# Fitting a minibinder to a bacterial nucleotidyl transferase domain

How does a small protein grip a surface that is partly greasy and partly polar? The site on this target, a bacterial polymerase nucleotidyl transferase domain-containing protein, centred on a helix and neighbouring loops that mixed aromatic and aliphatic side chains with glycines and charges. Covering carbon is generally favorable, but polar groups stripped of water need new partners.

The target sequence: MKYIPIITKILKDYGVKEAAVFGSVARGEAKVGSDLDLLVTIPVGMGYLQYGGMKIELEEKLGVKVDLTEKNHIKPLLRSYIMQDLVHLSL

The starting minibinder, 91 residues long: GIEELIEEMVELSFKLAAAQGMFMGKPEITLEDAEKFVNEIIDLFKEIPDPKEASKRFKKKVKAAQGGELSDEILKILDEMIDLAIKVVNQ

The predicted pose of the binder on its target:
């Protein structure tokens, strides 16, 4: 998975301490144009515009849509599906 | 005075979060979140001399943070925040 160094650098620069990739990219099933699904813990004190800027930077550097899921607010019906495929990032 | 403008922007932040249903992937916005967001908006309009360019960047970041197209309701709230930010910066 060639995105990991890019994702890791951007998330570190924004102060994210805990994140993982899930979904089709984590399973090695992604096609051209597939979304990147990230599970993240939002840092204390992150601003809303900073959050939007982080997503913009990820999308611009990776060339794909990025979906952010906050770790402490996973919809219950999706939790087992998300948790079974995690590729944890070294942050 | 400037205090009333800032308080109105804080209230609009809660309105925005309610209209979106989420704020940075969380179901609720805190006063600290709202104050941080307001400070970010004011700083953006101070840093970018052309208010039309500042407005474009503001809306781009909010769209990214929300994860989809901005509804007419959300655009109206953002336009109100822009008007107030310009007044604050011009104090």
């Amino acid at each position: 998975m060639k995105y990991i160094p890019i994702i890791t650098k951007i998330l570190k620069d924004y102060g994210v301490k805990e994140a993982a990739v899930f979904g089709s990219v984590a399973r090695g099933e992604a096609k051209v144009g597939s979304d990147l699904d990230l599970l993240v813990t939002i840092p204390v004190g992150m601003g809303y515009l900073q959050y939007g800027g982080m997503k913009i930077e990820l999308e611009e550097k990776l060339g794909v849509k990025v979906d952010l899921t906050e770790k402490n607010h996973i919809k219950p019906l999706l939790r087992s599906y998300i948790m079974q495929d995690l590729v944890h990032l070294s942050l | 005075g400037i205090e009333e403008l800032i308080e109105e922007m804080v209230e609009l932040s809660f309105k925005l979060a309610a209209a979106q249903g989420m704020f940075m992937g969380k179901p609720e916005i805190t006063l600290e979140d709202a104050e941080k967001f307001v400070n970010e908006i004011i700083d953006l309009f101070k840093e970018i001399p052309d208010p039309k360019e500042a407005s474009k960047r503001f809306k781009k970041k909010v769209k990214a943070a929300q994860g989809g197209e901005l509804s007419d309701e959300i655009l109206k709230i953002l336009d109100e925040m822009i008007d107030l930010a310009i007044k604050v910066v011009n104090q």

All structures and outcomes here were predicted by computation, and none was measured. In each trial, a script made replacements in the template, the best design up to that point.

## Trial 1: Q20M, K60Y and G67W

Binder Q20 hydrogen-bonded to target Y48, binder K60 touched target I56 and formed a salt bridge with target E60, and binder G67 grazed target K55. The replacements were expected to hurt and were dropped. M20 and Y60 kept only packing contacts, while W67 reached target K65. Losing the polar links probably outweighed that addition.

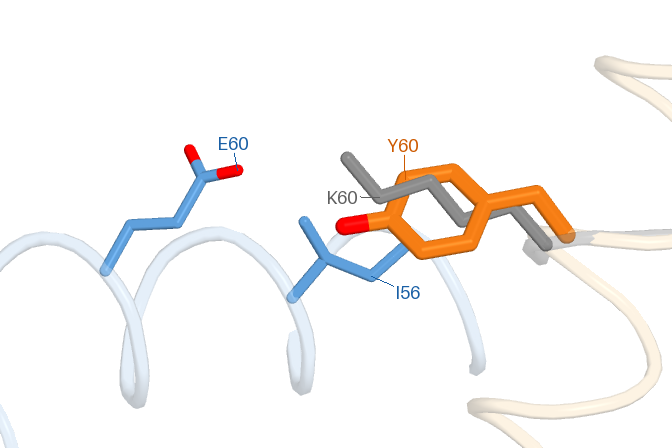
Binder K60Y beside target I56 and E60, with the old side chain gray, the new one orange and target residues blue. These views use one predicted model apiece and draw its polar contacts as dashes; the discussion ignores those that don't recur across predictions.

## Trial 2: M24P and K61L

The binder's loop residue M24 lay against target M46, Y48 and Y51, and K61, on its third helix, against target L49. Little change was expected, so the template stayed. P24 met target I42 and Y51, and L61 still touched L49. Target Y48 traded its hydrogen bond with binder Q20 for one with the binder's M22 backbone, so gains may have balanced losses.

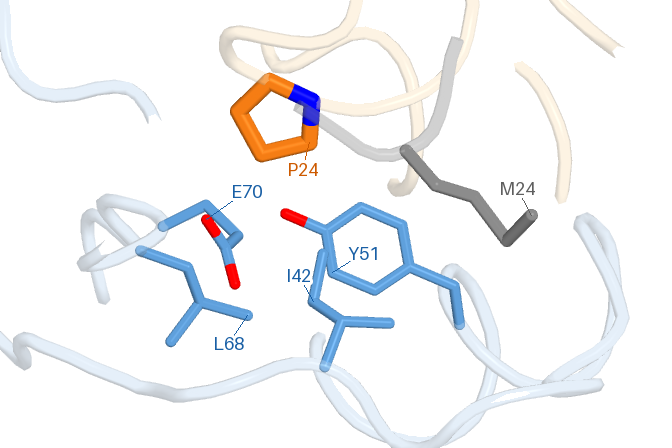
M24P, with the old binder overlaid on the new pose, near target I42, Y51, L68 and E70.

## Trial 3: F37L and A65E

From the binder's second helix, F37 touched target Y48 and L49; from its third, A65 touched target Y48 and Y51. This pair was expected to hurt badly and was discarded. Both positions kept their partners, and E65 even hydrogen-bonded to Y48. Burying a charge, or giving up the phenylalanine ring, may have been costly.

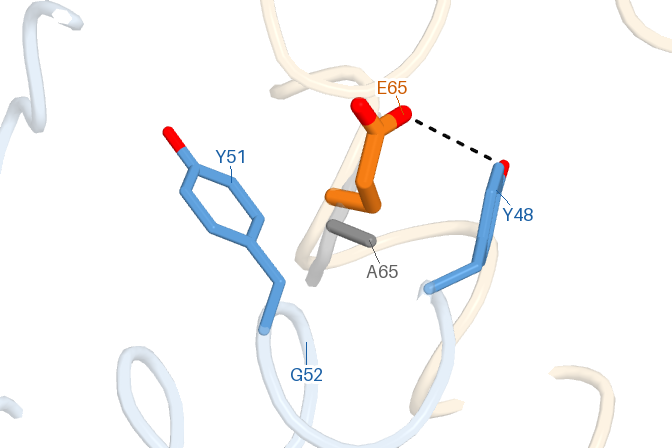
A65E beside target Y48, Y51 and G52.

## Trial 4: E40D and K60Q

E40, on the binder's second helix, hydrogen-bonded to the target backbone at Y48, L49 and Q50, while binder K60 paired with target E60. Replacing both was expected to hurt, and the template stood. The backbone bonds and salt bridge vanished. Aspartate, one methylene shorter, probably could not reach, and glutamine lacked the charge.

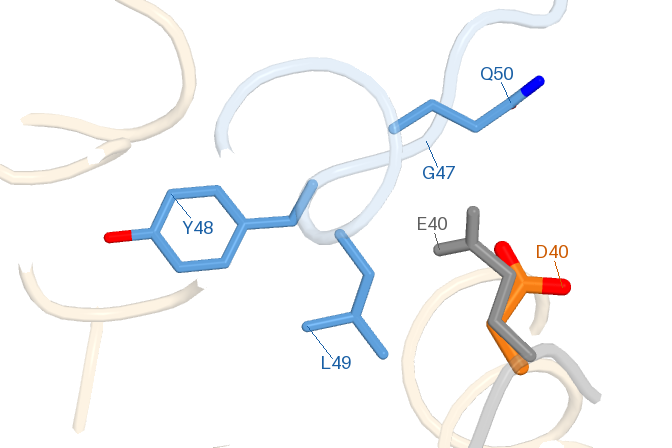
E40D beside target G47, Y48, L49 and Q50.

## Trial 5: L16R and K61Q

L16, on the binder's first helix, brushed target Y48, and binder K61 rested on target L49. The pair was expected neither to help nor to hurt and was not kept. R16 hydrogen-bonded to Y48, and Q61 to the L49 backbone. Binder Q20 lost its own bond to Y48, perhaps offsetting those gains.

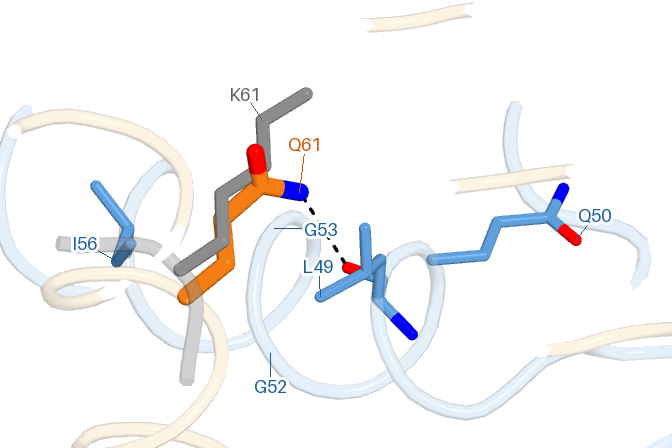
K61Q among target L49, G53 and I56.

## Trial 6: K60R and Q66H

Both positions sat on the binder's third helix, where K60 engaged target I56 and E60, and Q66 skimmed target Y48. These replacements were expected to help and entered the template. R60 kept the packing and salt bridge, while H66 stayed marginal. Arginine's broad charged group may have suited the carboxylate better, though neither replacement was tested alone.

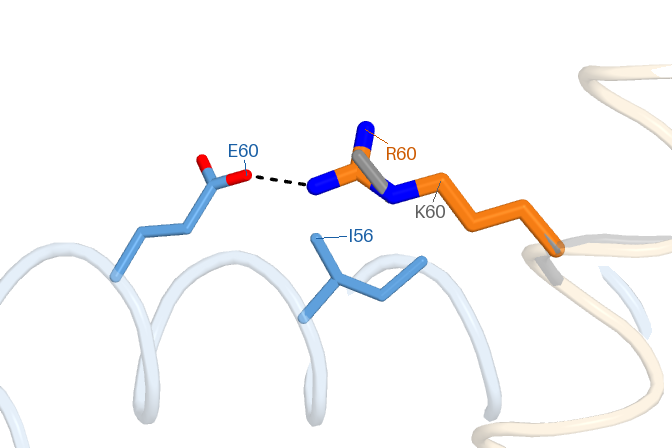
K60R beside target I56 and E60.

## Trial 7: I6K, N39K and K61L

Binder I6 and N39, on the first and second helices, had no lasting target contact; binder K61 touched target L49. Together the replacements were expected to help, and all were carried forward. L61 lay against L49, and neither new lysine found a target partner. Leucine plausibly matched that hydrophobic neighbour better, but it had brought no net gain alongside M24P, so the credit remained shared.

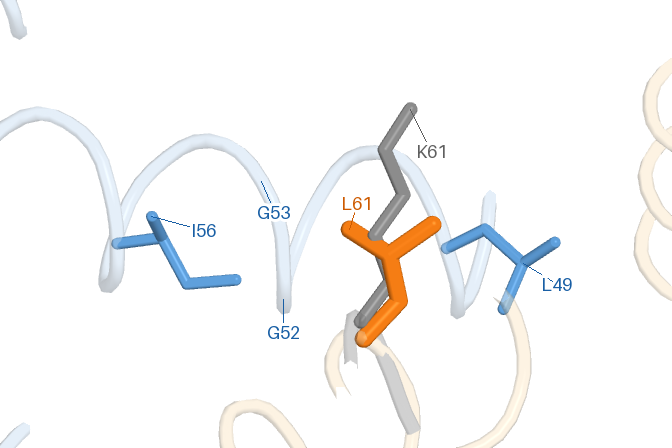
K61L among target L49, G52, G53 and I56.

## Trial 8: V62Y and G67Q

Binder V62 contacted target Y48, and G67, in the loop after the binder's third helix, grazed target K55. The expected effect was about neutral, leaving the template unchanged. Y62 still met Y48, and Q67 hydrogen-bonded to the target's L68 backbone. Binder A64 lost its backbone bond to K55, possibly cancelling the benefit.

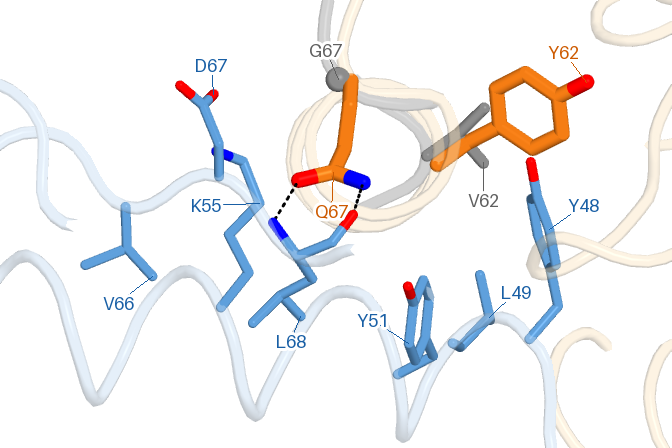
G67Q and V62Y near target Y48, K55 and L68.

## Trial 9: Q20T, F23H and V62I

These binder positions surrounded target Y48, Q20 with a hydrogen bond and the others with nonpolar contact. The set was expected to hurt and was rejected. T20 lost contact, H23 hardly reached the tyrosine, and I62 shifted to target L49. Binder M22 picked up Y48, but apparently could not make up for the loosened enclosure.

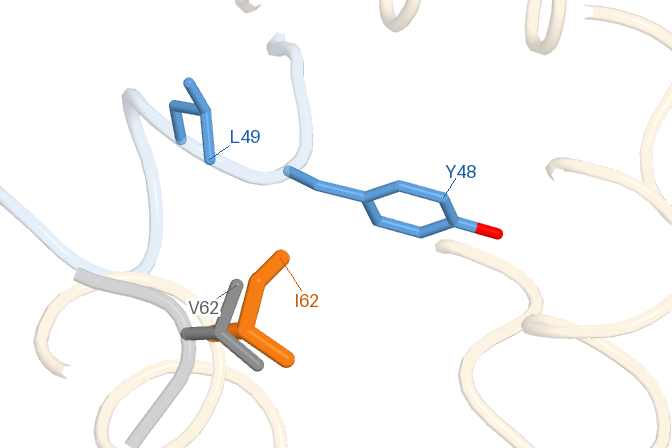
V62I beside target Y48 and L49.

## Trial 10: K26Q and A65Y

The binder's loop residue K26 leaned on target H73, and binder A65 on target Y48 and Y51. The replacements were expected to hurt severely and went no further. Y65 touched both tyrosines, but the loop largely released H73. As with glutamate earlier, a larger residue at binder position 65 may have crowded the interface.

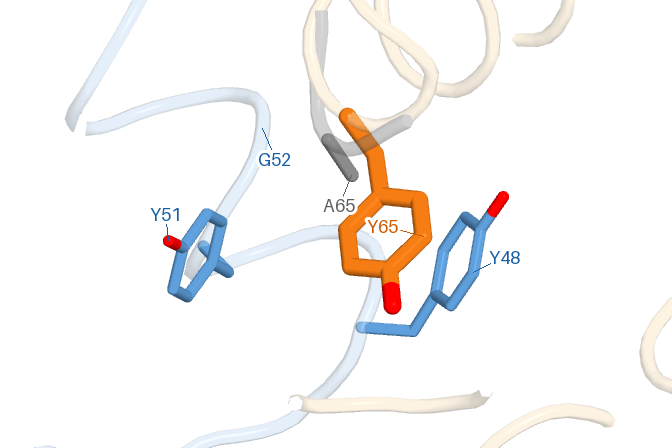
A65Y beside target Y48, Y51 and G52.

## Trial 11: G25R, L44M and A64W

Binder G25 skimmed target Y51, E70 and H73, and binder L44 skimmed target L49. Binder A64 nestled against target G52 and I56. This combination was expected to hurt greatly and was dropped. R25 met Y51, M44 stayed peripheral, and W64 exchanged G52 for target E59. Tryptophan may have been too bulky, or the loop may have needed glycine's flexibility.

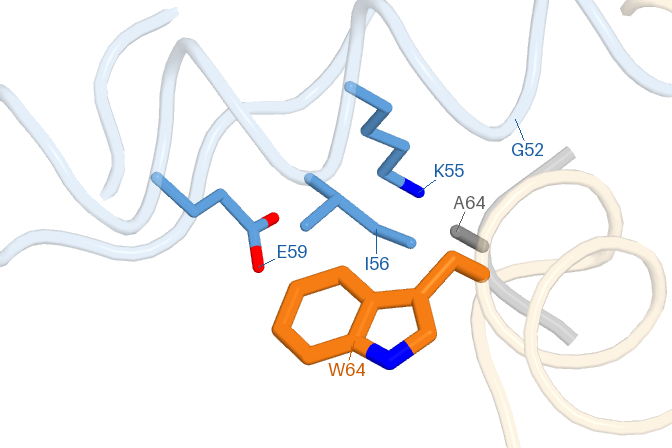
A64W among target G52, K55, I56 and E59.

## Trial 12: Q20R, E40D and I41L

Binder Q20 hydrogen-bonded to target Y48, binder E40 held the target backbone, and binder I41 brushed target L49. Changing them was expected to hurt, so the template remained. R20 lost contact, L41 stayed marginal, and D40 bonded only to target Q50. Again, aspartate seemed too short for the backbone bonds.

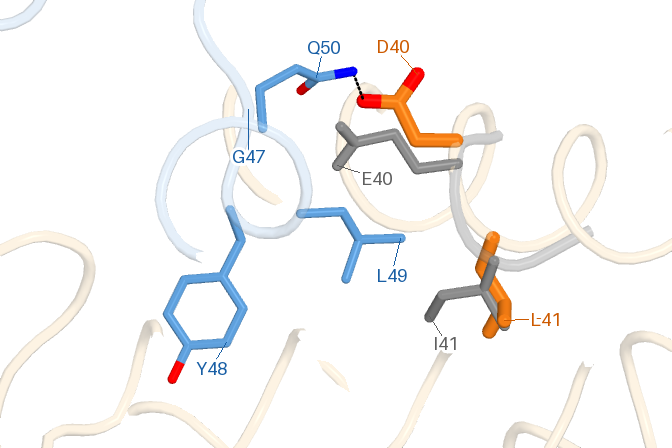
E40D and I41L near target G47, Y48, L49 and Q50.

## Trial 13: M24F, P27N and D43S

Binder M24 touched target M46, Y48 and Y51, binder P27 touched target H73, and binder D43 had no consistent target partner. The trio was expected to hurt and was set aside. F24 swapped M46 for target I42, while N27 and S43 made no stable contact. Binder Q20 and V62 both lost Y48, suggesting that the altered loop disturbed its neighbours.

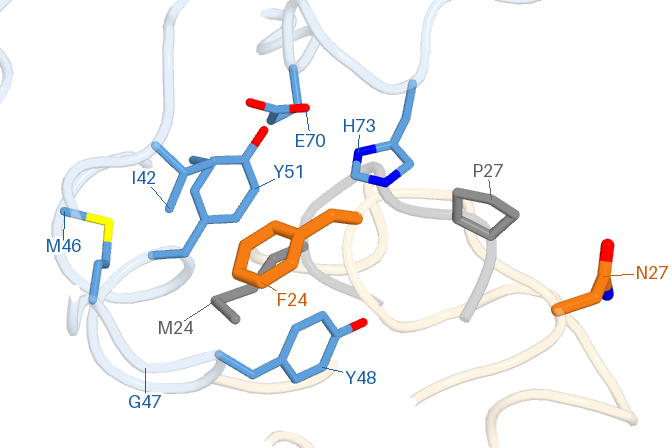
M24F and P27N near target I42, M46, Y48, Y51 and H73.

## Trial 14: G1S and M24P

The binder's terminal G1 had no lasting target contact, whereas its M24 spanned target M46, Y48 and Y51. These replacements were expected to hurt and were not adopted. P24 met target I42, Y51 and E70, and binder K26 and P27 left target H73. With S1 still unengaged, proline was the likelier cause; K61L may have masked its cost in trial 2.

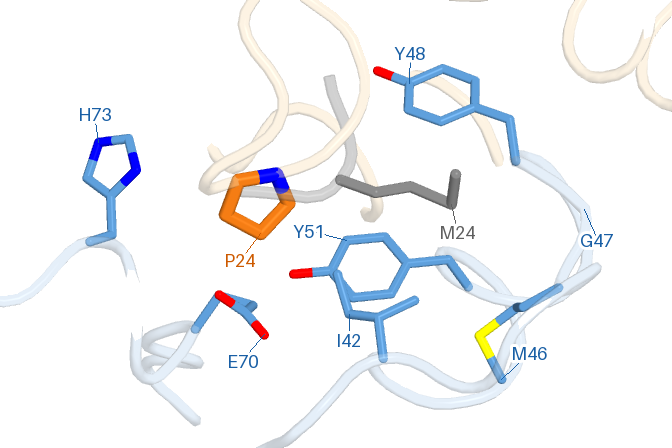
M24P near target I42, M46, Y48, Y51, E70 and H73.

## Trial 15: G1S, E3S and K46R

None of these binder residues, at the terminus and on the first two helices, consistently touched the target. No appreciable effect was expected, and the template was retained. The new side chains also stayed out of the interface, which probably explained the result.

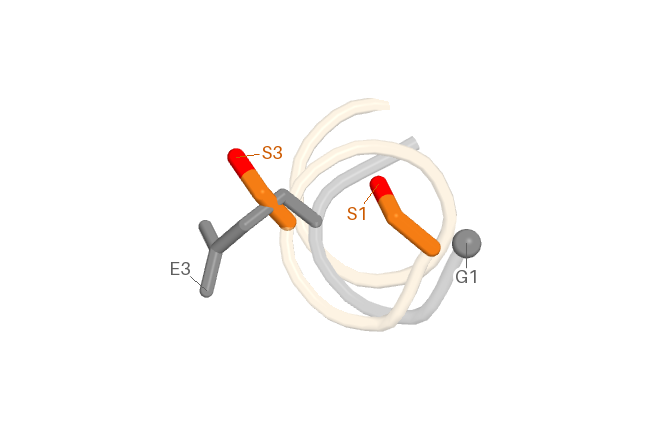
G1S and E3S, with no target residue near enough to be drawn.

## Trial 16: M24F and E40Y

Binder M24 rested on target M46, Y48 and Y51, and binder E40 bonded to the target backbone from Y48 to Q50. The pair was expected to hurt heavily and was discarded. F24 added target I42 and G47 to its contacts, but Y40 merely lay against target L49 and Q50. Extra packing apparently could not replace the backbone bonds.

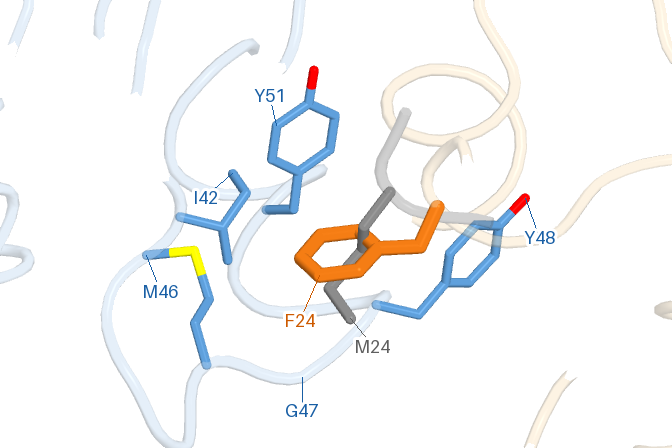
M24F among target I42, M46, G47, Y48 and Y51.

## The final design: I6K, N39K, K60R, K61L and Q66H

The best design came from trial 7 and included the replacements of trial 6. Together they were expected to help greatly relative to the start, and the interface was predicted with confidence.

The final sequence: GIEELKEEMVELSFKLAAAQGMFMGKPEITLEDAEKFVKEIIDLFKEIPDPKEASKRFKRLVKAAHGGELSDEILKILDEMIDLAIKVVNQ

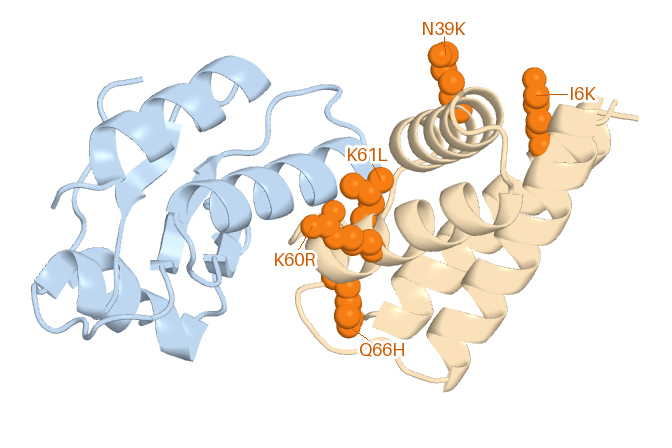
The final complex, with the target pale blue, the binder pale orange and side chains that differ from the start as orange spheres.

What did this target want? The predictions favored enclosing target Y48 with nonpolar binder residues F23, M24, F37 and V62, plus a hydrogen bond from binder Q20. They favored glutamate at binder position 40, long enough to reach the target backbone, and hydrophobic cover for target L49 from binder F37, F58 and L61. On the binder's third helix, they favored a positive charge at position 60 opposite target E60, and small alanines at 64 and 65.

Because replacements always came in groups, the warnings remained inferences. The predictions disfavored designs that enlarged those alanines, shortened or neutralized binder E40, removed the salt bridge, or replaced binder Q20. Neither proline nor phenylalanine at binder position 24 ever appeared in an improved design, leaving flexible methionine as the favored choice.